# A nanobody against a type I restriction enzyme R protein domain

A tryptophan on a strand, just past a small serine and glycine turn, is the most distinctive residue of this site. Phenylalanines, a tyrosine and aliphatic side chains share the surface with it, along with a few acidic and polar groups. The target is a bacterial type I restriction enzyme R protein N-terminal domain-containing protein, and the binder is a nanobody. All structures and outcomes here are predictions, with no measured affinity behind them.

Target sequence, possibly one domain of the protein: MSEPFRTRTDGGRTLVHDPVRRKWVALTPEEGVRQRLLADLLRLGYPVGLLAVERGVVFGGRTWRADVVAYGRDQRPLLLAECKAPGVPIDQTTFDQLARYNAVLDAPVLVVDNGAARYCCVRTASGWDFVDAVPRFGAG

Starting nanobody: QLQLVESGGGLVQAGGSMRLSCAASGTVTVLAMGWHRQAPGKQRELVAKIFLGSSNYDDSVKGRFTISRDNTKNTVYLQMNSLKVEDTAVYYCAAKVLSRPTRTYWGQGTQVTVSS

Numbering runs sequentially along each chain and follows no antibody scheme. Every mutation is in the binder, and each variant is made from the running best and compared with it. The first running best is the starting nanobody, which has no reliable modelled position on the target.

## The binder's loops and the aromatic face

L52F, in CDR2, gives a poorer predicted binder. Neither the leucine design nor the one with the bulkier phenylalanine can be placed with confidence, so no contacts explain the difference. Leucine stays.

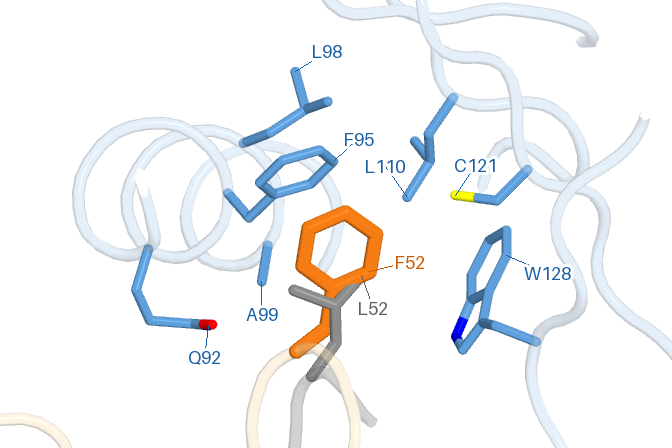
L52F near target Phe95, Ala99, Cys121 and Trp128, with the old side chain in gray, the new one in orange and target residues in blue. Only one of the repeated predictions is pictured each time, with dashes for its possible hydrogen bonds; some don't hold up in repeat predictions, and the text doesn't count them.

With T102V, in CDR3, the modelled interface improves. The nanobody now takes a defined position, with its Val102 against target Tyr119 and Phe130. Valine keeps the branched shape of threonine but has a methyl in place of the hydroxyl, which probably spares the cost of burying a polar group against aromatic rings. This variant becomes the running best.

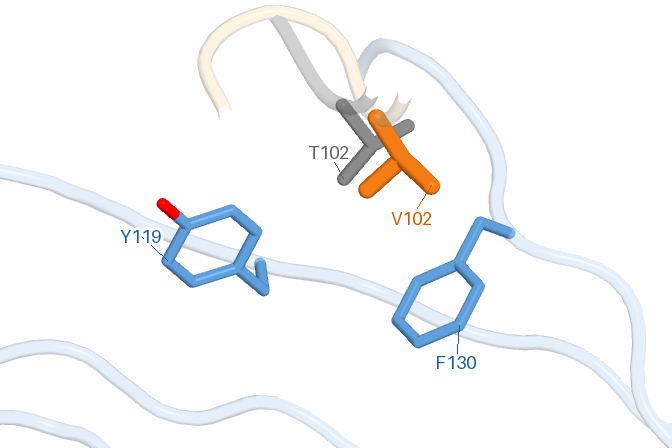
T102V beside target Tyr119 and Phe130.

L31S+L52D changes CDR1 and CDR2 together, and the modelled interface deteriorates sharply. In the running best, binder Leu31 touches target Phe95 and Phe130, while binder Leu52 lies against target Phe95, Ala99 and Trp128. The variant has no settled position. A hydroxyl and a carboxylate seem ill suited to so nonpolar a surface, though their effects cannot be separated here.

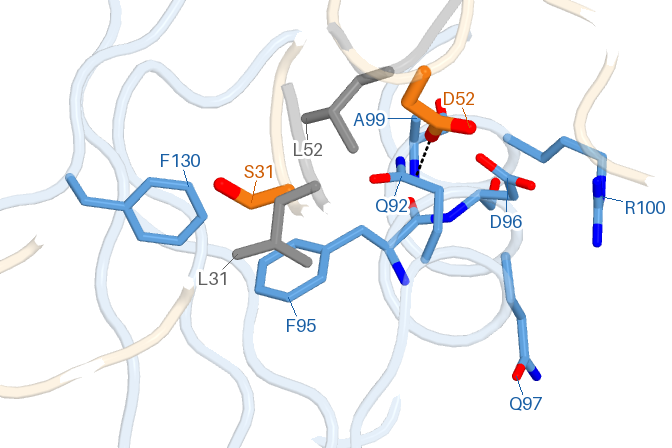
L31S+L52D with target residues including Phe95, Asp96, Ala99 and Phe130.

## CDR2 at the serine and glycine turn

K49Y, in CDR2, makes a poorer predicted binder. Binder Lys49 hydrogen bonds to the backbone of target Ser126 and Trp128, rests on Gly127 and forms a salt bridge with Asp129. With tyrosine, the complex is no longer well defined. A neutral phenol probably cannot stand in for a flexible ammonium group that serves several acceptors at once.

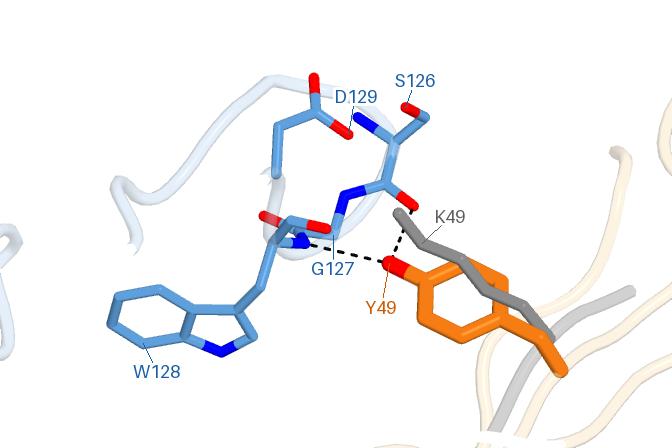
K49Y beside target Ser126, Gly127, Trp128 and Asp129.

The modelled interface deteriorates with N56S, further along CDR2. Binder Asn56 lies against target Ser126 and Gly127, whereas the serine variant cannot be placed reliably. The shorter side chain may simply fail to cover the turn.

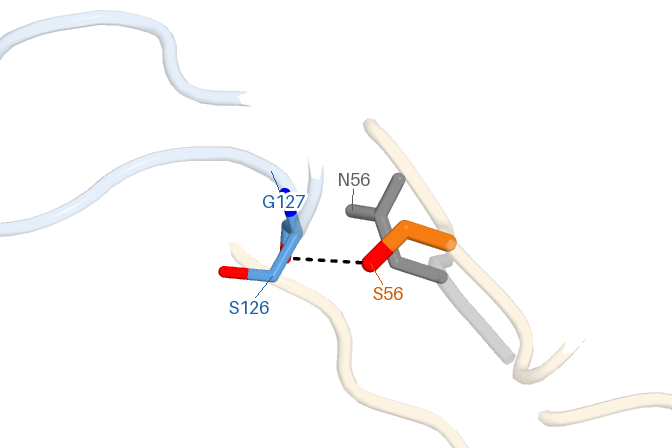
N56S next to target Ser126 and Gly127.

K49S yields a poorer predicted binder. Serine lacks the reach and charge with which lysine meets the target backbone and Asp129, and the nanobody's position becomes uncertain. Since both a large and a small hydroxyl-bearing residue fall short, hydrogen bonding ability alone appears insufficient. The running best keeps Lys49.

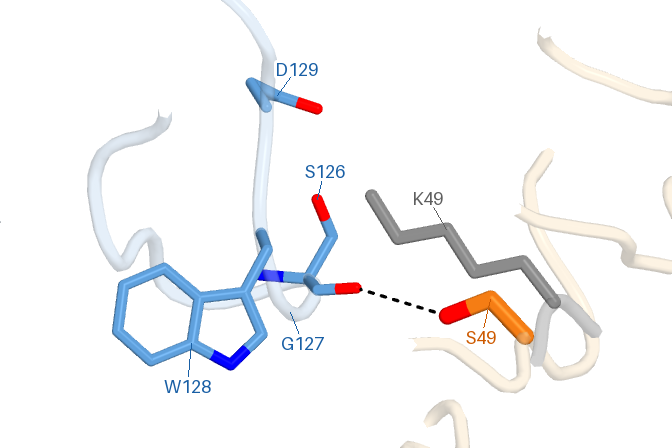
K49S with the target segment from Ser126 to Asp129.

## CDR3 and its neighbouring loops

On V102S, the modelled interface deteriorates markedly. The packing of binder Val102 against target Tyr119 and Phe130 gives way to an undefined complex. Serine and threonine both fare worse than valine, which suggests that these rings prefer a wholly nonpolar partner.

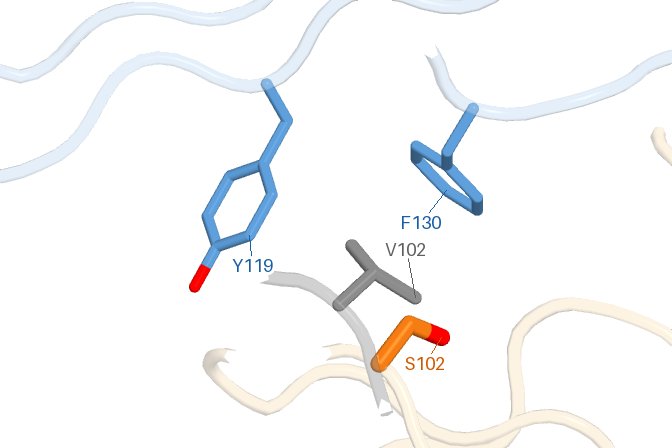
V102S beside target Tyr119 and Phe130.

T29S+V102S is a far poorer predicted binder. It trims binder Thr29, a CDR1 residue touching target Asp91, and again removes the valine from target Tyr119 and Phe130. No dependable arrangement remains. V102S causes a large loss by itself, so little can be learned about T29S.

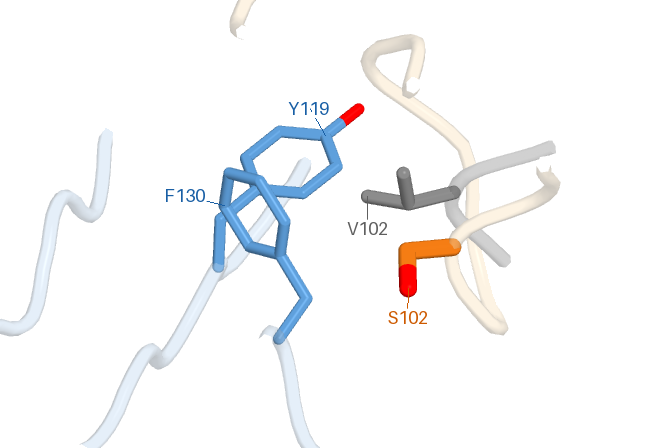
The V102S mutation of T29S+V102S, with target Tyr119 and Phe130.

F51L+L98F swaps residue types between CDR2 and CDR3, and the modelled interface deteriorates. Binder Phe51 sits on target Cys121, Trp128 and Phe130, and binder Leu98 on target Ile90 and Tyr119. The variant has no clear placement. Both replacements remain hydrophobic, so shape is the likely problem, at either position or both.

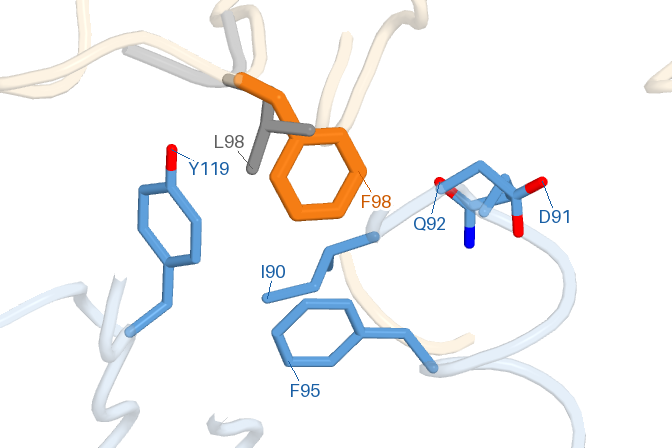
The L98F mutation of F51L+L98F, near target Ile90, Asp91, Phe95 and Tyr119.

L31V, in CDR1, produces a better predicted binder. Valine touches target Phe95 and Phe130 just as leucine does, and binder Leu98 now reaches target Phe130 too. A more compact side chain may preserve the nonpolar contact while letting CDR3 settle closer. The running best now carries L31V+T102V.

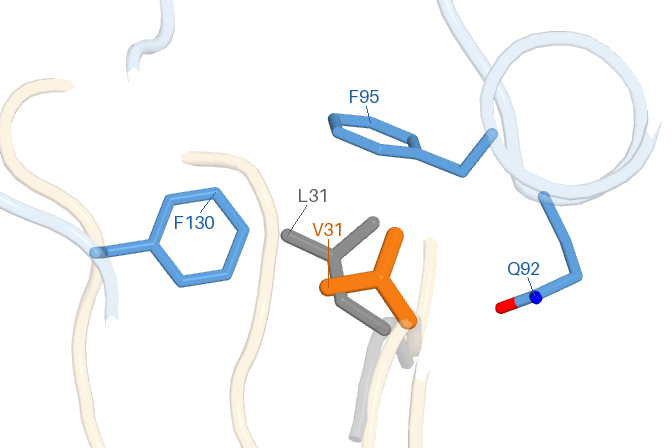
L31V with target Gln92, Phe95 and Phe130.

## Between the target's helix and strands

L52V leaves the modelled interface about as good as before. Valine retains leucine's contacts with target Ala99 and Trp128 but gives up Phe95. The position seems to tolerate a smaller aliphatic group, but without a gain the running best keeps Leu52.

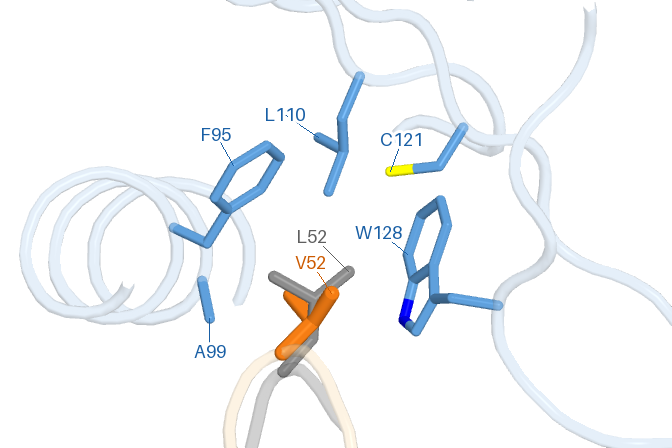
L52V among target Phe95, Ala99, Leu110, Cys121 and Trp128.

L52D, this time alone, is a poorer predicted binder. Aspartate still touches target Phe95 but leaves Ala99 and Trp128 for Asp96, where it hydrogen bonds to the backbone and brings like charges close together. Binder Leu98 also loses target Phe130. Repulsion and lost nonpolar packing probably outweigh the new hydrogen bond.

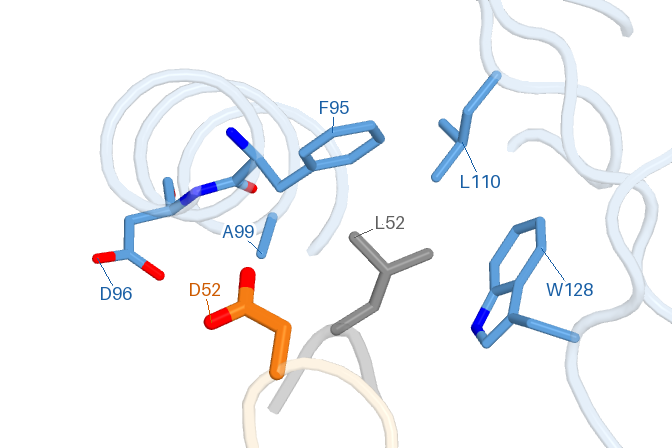
L52D near target Phe95, Asp96, Ala99 and Trp128.

With F51K, in CDR2, the modelled interface deteriorates severely. In the running best, binder Phe51 nestles among target Phe95, Cys121, Trp128 and Phe130, while the lysine variant finds no convincing position. Burying a charge in these surroundings would likely strip it of water with little compensation.

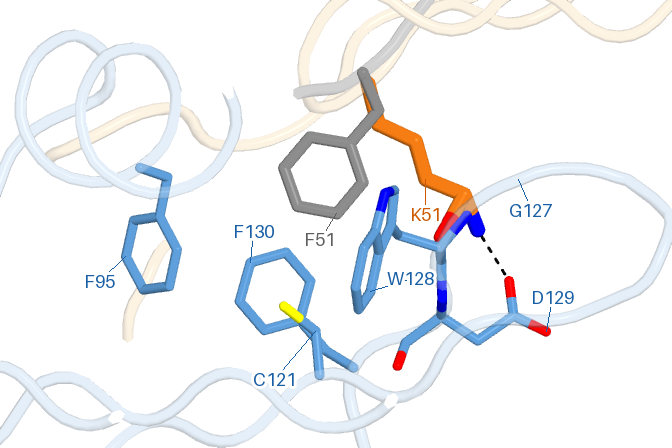
F51K with target Phe95, Cys121, Trp128, Asp129 and Phe130.

K96Y, in CDR3, gives a poorer predicted binder. Binder Lys96 leans on target Phe130, but tyrosine makes no persistent contact with the target, and binder Lys49 loses its hydrogen bond to the backbone of target Ser126. A flexible chain may fit where a rigid ring cannot, even beside an aromatic partner.

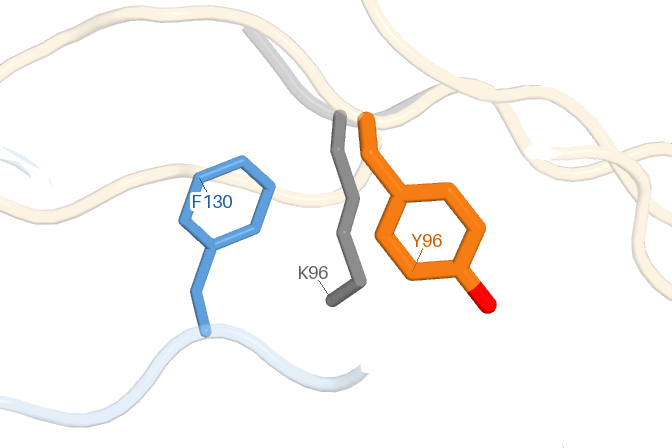
K96Y and target Phe130.

V31Y+K96Y is a much poorer predicted binder. Binder Val31 touches target Phe95 and shares target Phe130 with binder Lys96, and with tyrosines at both positions the complex loses definition. The loss exceeds that of K96Y alone, suggesting that a large ring crowds position 31, in keeping with the advantage of valine over leucine.

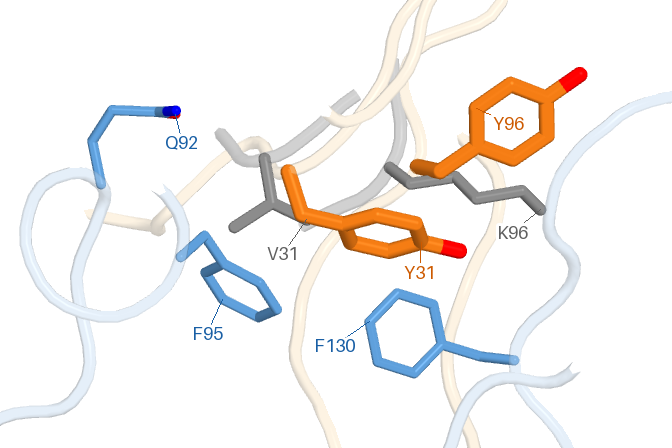
V31Y+K96Y near target Gln92, Phe95 and Phe130.

The modelled interface improves with F51M. Methionine keeps the contacts with target Cys121, Trp128 and Phe130, releases Phe95 and adds Asp129, while binder Thr29 gains target Gln92. There are losses too: binder Lys49 gives up its hydrogen bond to target Ser126 and its salt bridge with Asp129, and binder Lys96 leaves target Phe130. The contacts alone do not explain the gain, though a pliable nonpolar chain may follow the strands better than a ring. Met51 joins the running best.

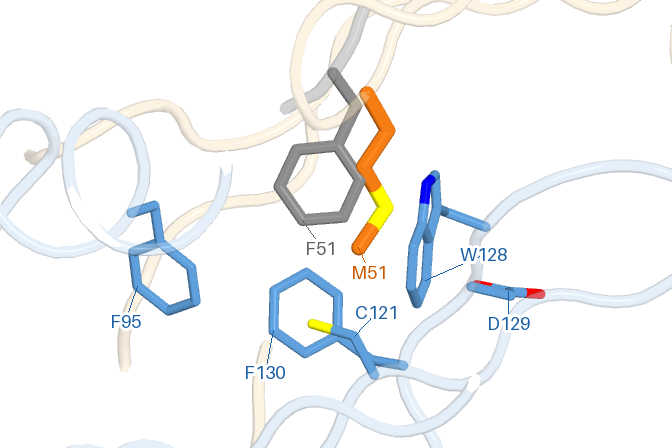
F51M among target Phe95, Cys121, Trp128, Asp129 and Phe130.

## The polar edges of the site

T29V+N56L puts aliphatic residues into CDR1 and CDR2, and the modelled interface deteriorates greatly. Binder Val29 keeps target Asp91 but loses Gln92, and binder Leu56 keeps target Ser126 but loses Gly127. Binder Lys49 parts from target Gly127 and the Trp128 backbone, and binder Met51 from target Asp129, although binder Arg100 gains target Tyr119. These edges may need polar groups, but neither mutation is tested alone.

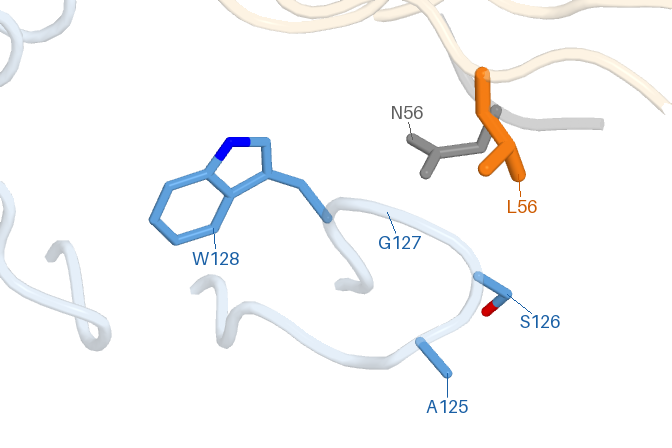
The N56L mutation of T29V+N56L, beside target Ala125, Ser126, Gly127 and Trp128.

T29Q+N56Y, at the same positions, makes a better predicted binder. Binder Gln29 still touches target Asp91 and now hydrogen bonds to the backbone of Gln92, while binder Tyr56 covers target Ser126 and Gly127 as asparagine does. Binder Lys49 regains its bond to the target Ser126 backbone, and binder Leu98 picks up target Asp91. Longer side chains with polar ends plausibly suit these edges, though the credit belongs to the pair. Both are carried forward.

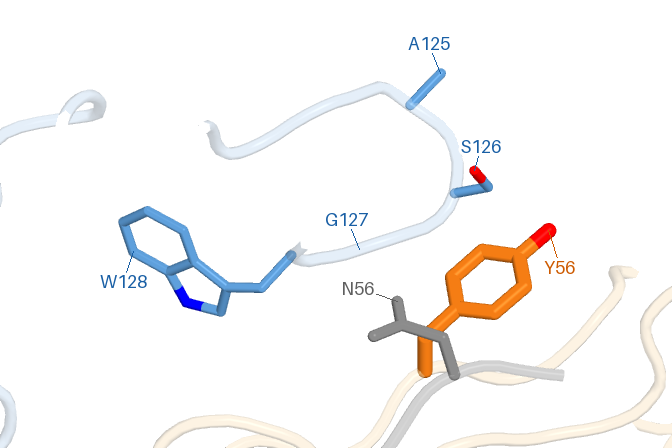
The N56Y mutation of T29Q+N56Y, beside target Ala125, Ser126, Gly127 and Trp128.

## The whole interface

The best design overall is T29Q+L31V+F51M+N56Y+T102V, a far better predicted binder than the starting nanobody, with a confidently modelled interface.

Final sequence: QLQLVESGGGLVQAGGSMRLSCAASGTVQVVAMGWHRQAPGKQRELVAKIMLGSSYYDDSVKGRFTISRDNTKNTVYLQMNSLKVEDTAVYYCAAKVLSRPVRTYWGQGTQVTVSS

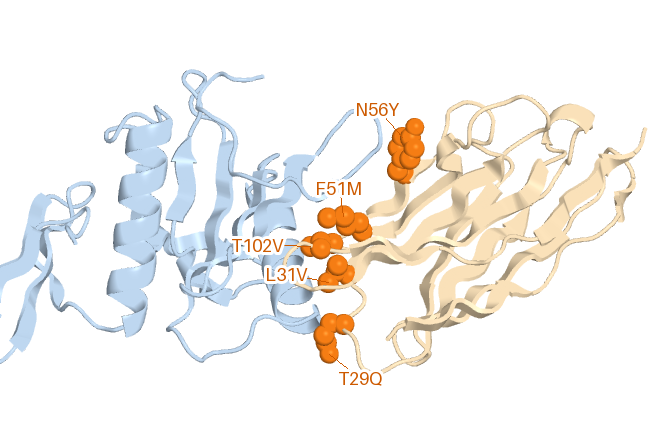
The final complex, with the target in pale blue, the binder in pale orange and side chains that differ from the start as orange spheres.

The predictions favor a nonpolar centre built from non-aromatic side chains. Binder Val31 meets target Phe95 and Phe130, and binder Val102 meets target Tyr119 and Phe130, with compact valine the best residue tried at each. Flexible Met51 of the binder spans target Cys121 and Trp128 through Phe130. Binder Leu52, where valine also serves, lies among target Phe95, Ala99, Leu110, Cys121 and Trp128, and binder Leu98 covers target Ile90, Asp91, Phe95 and Tyr119.

Around that centre, the predictions favor polar side chains with reach: binder Lys49 for the backbone of target Ser126 and Trp128, binder Lys96, which ends in a salt bridge with target Asp129, and binder Gln29 and Tyr56 together at the edges. Binder Ser99 and Arg100 add hydrogen bonds to target Tyr119 and the Ala116 backbone respectively, but neither is varied.

In the binder, the predictions disfavor lysine at 51, aspartate or phenylalanine at 52, a hydroxyl at 102, serine at 56, serine or tyrosine at 49, tyrosine at 96 and probably at 31, and an aliphatic pair at 29 and 56. On this aromatic surface, they reward well-fitted nonpolar chains in the middle and hydrogen bonds to the target backbone around them.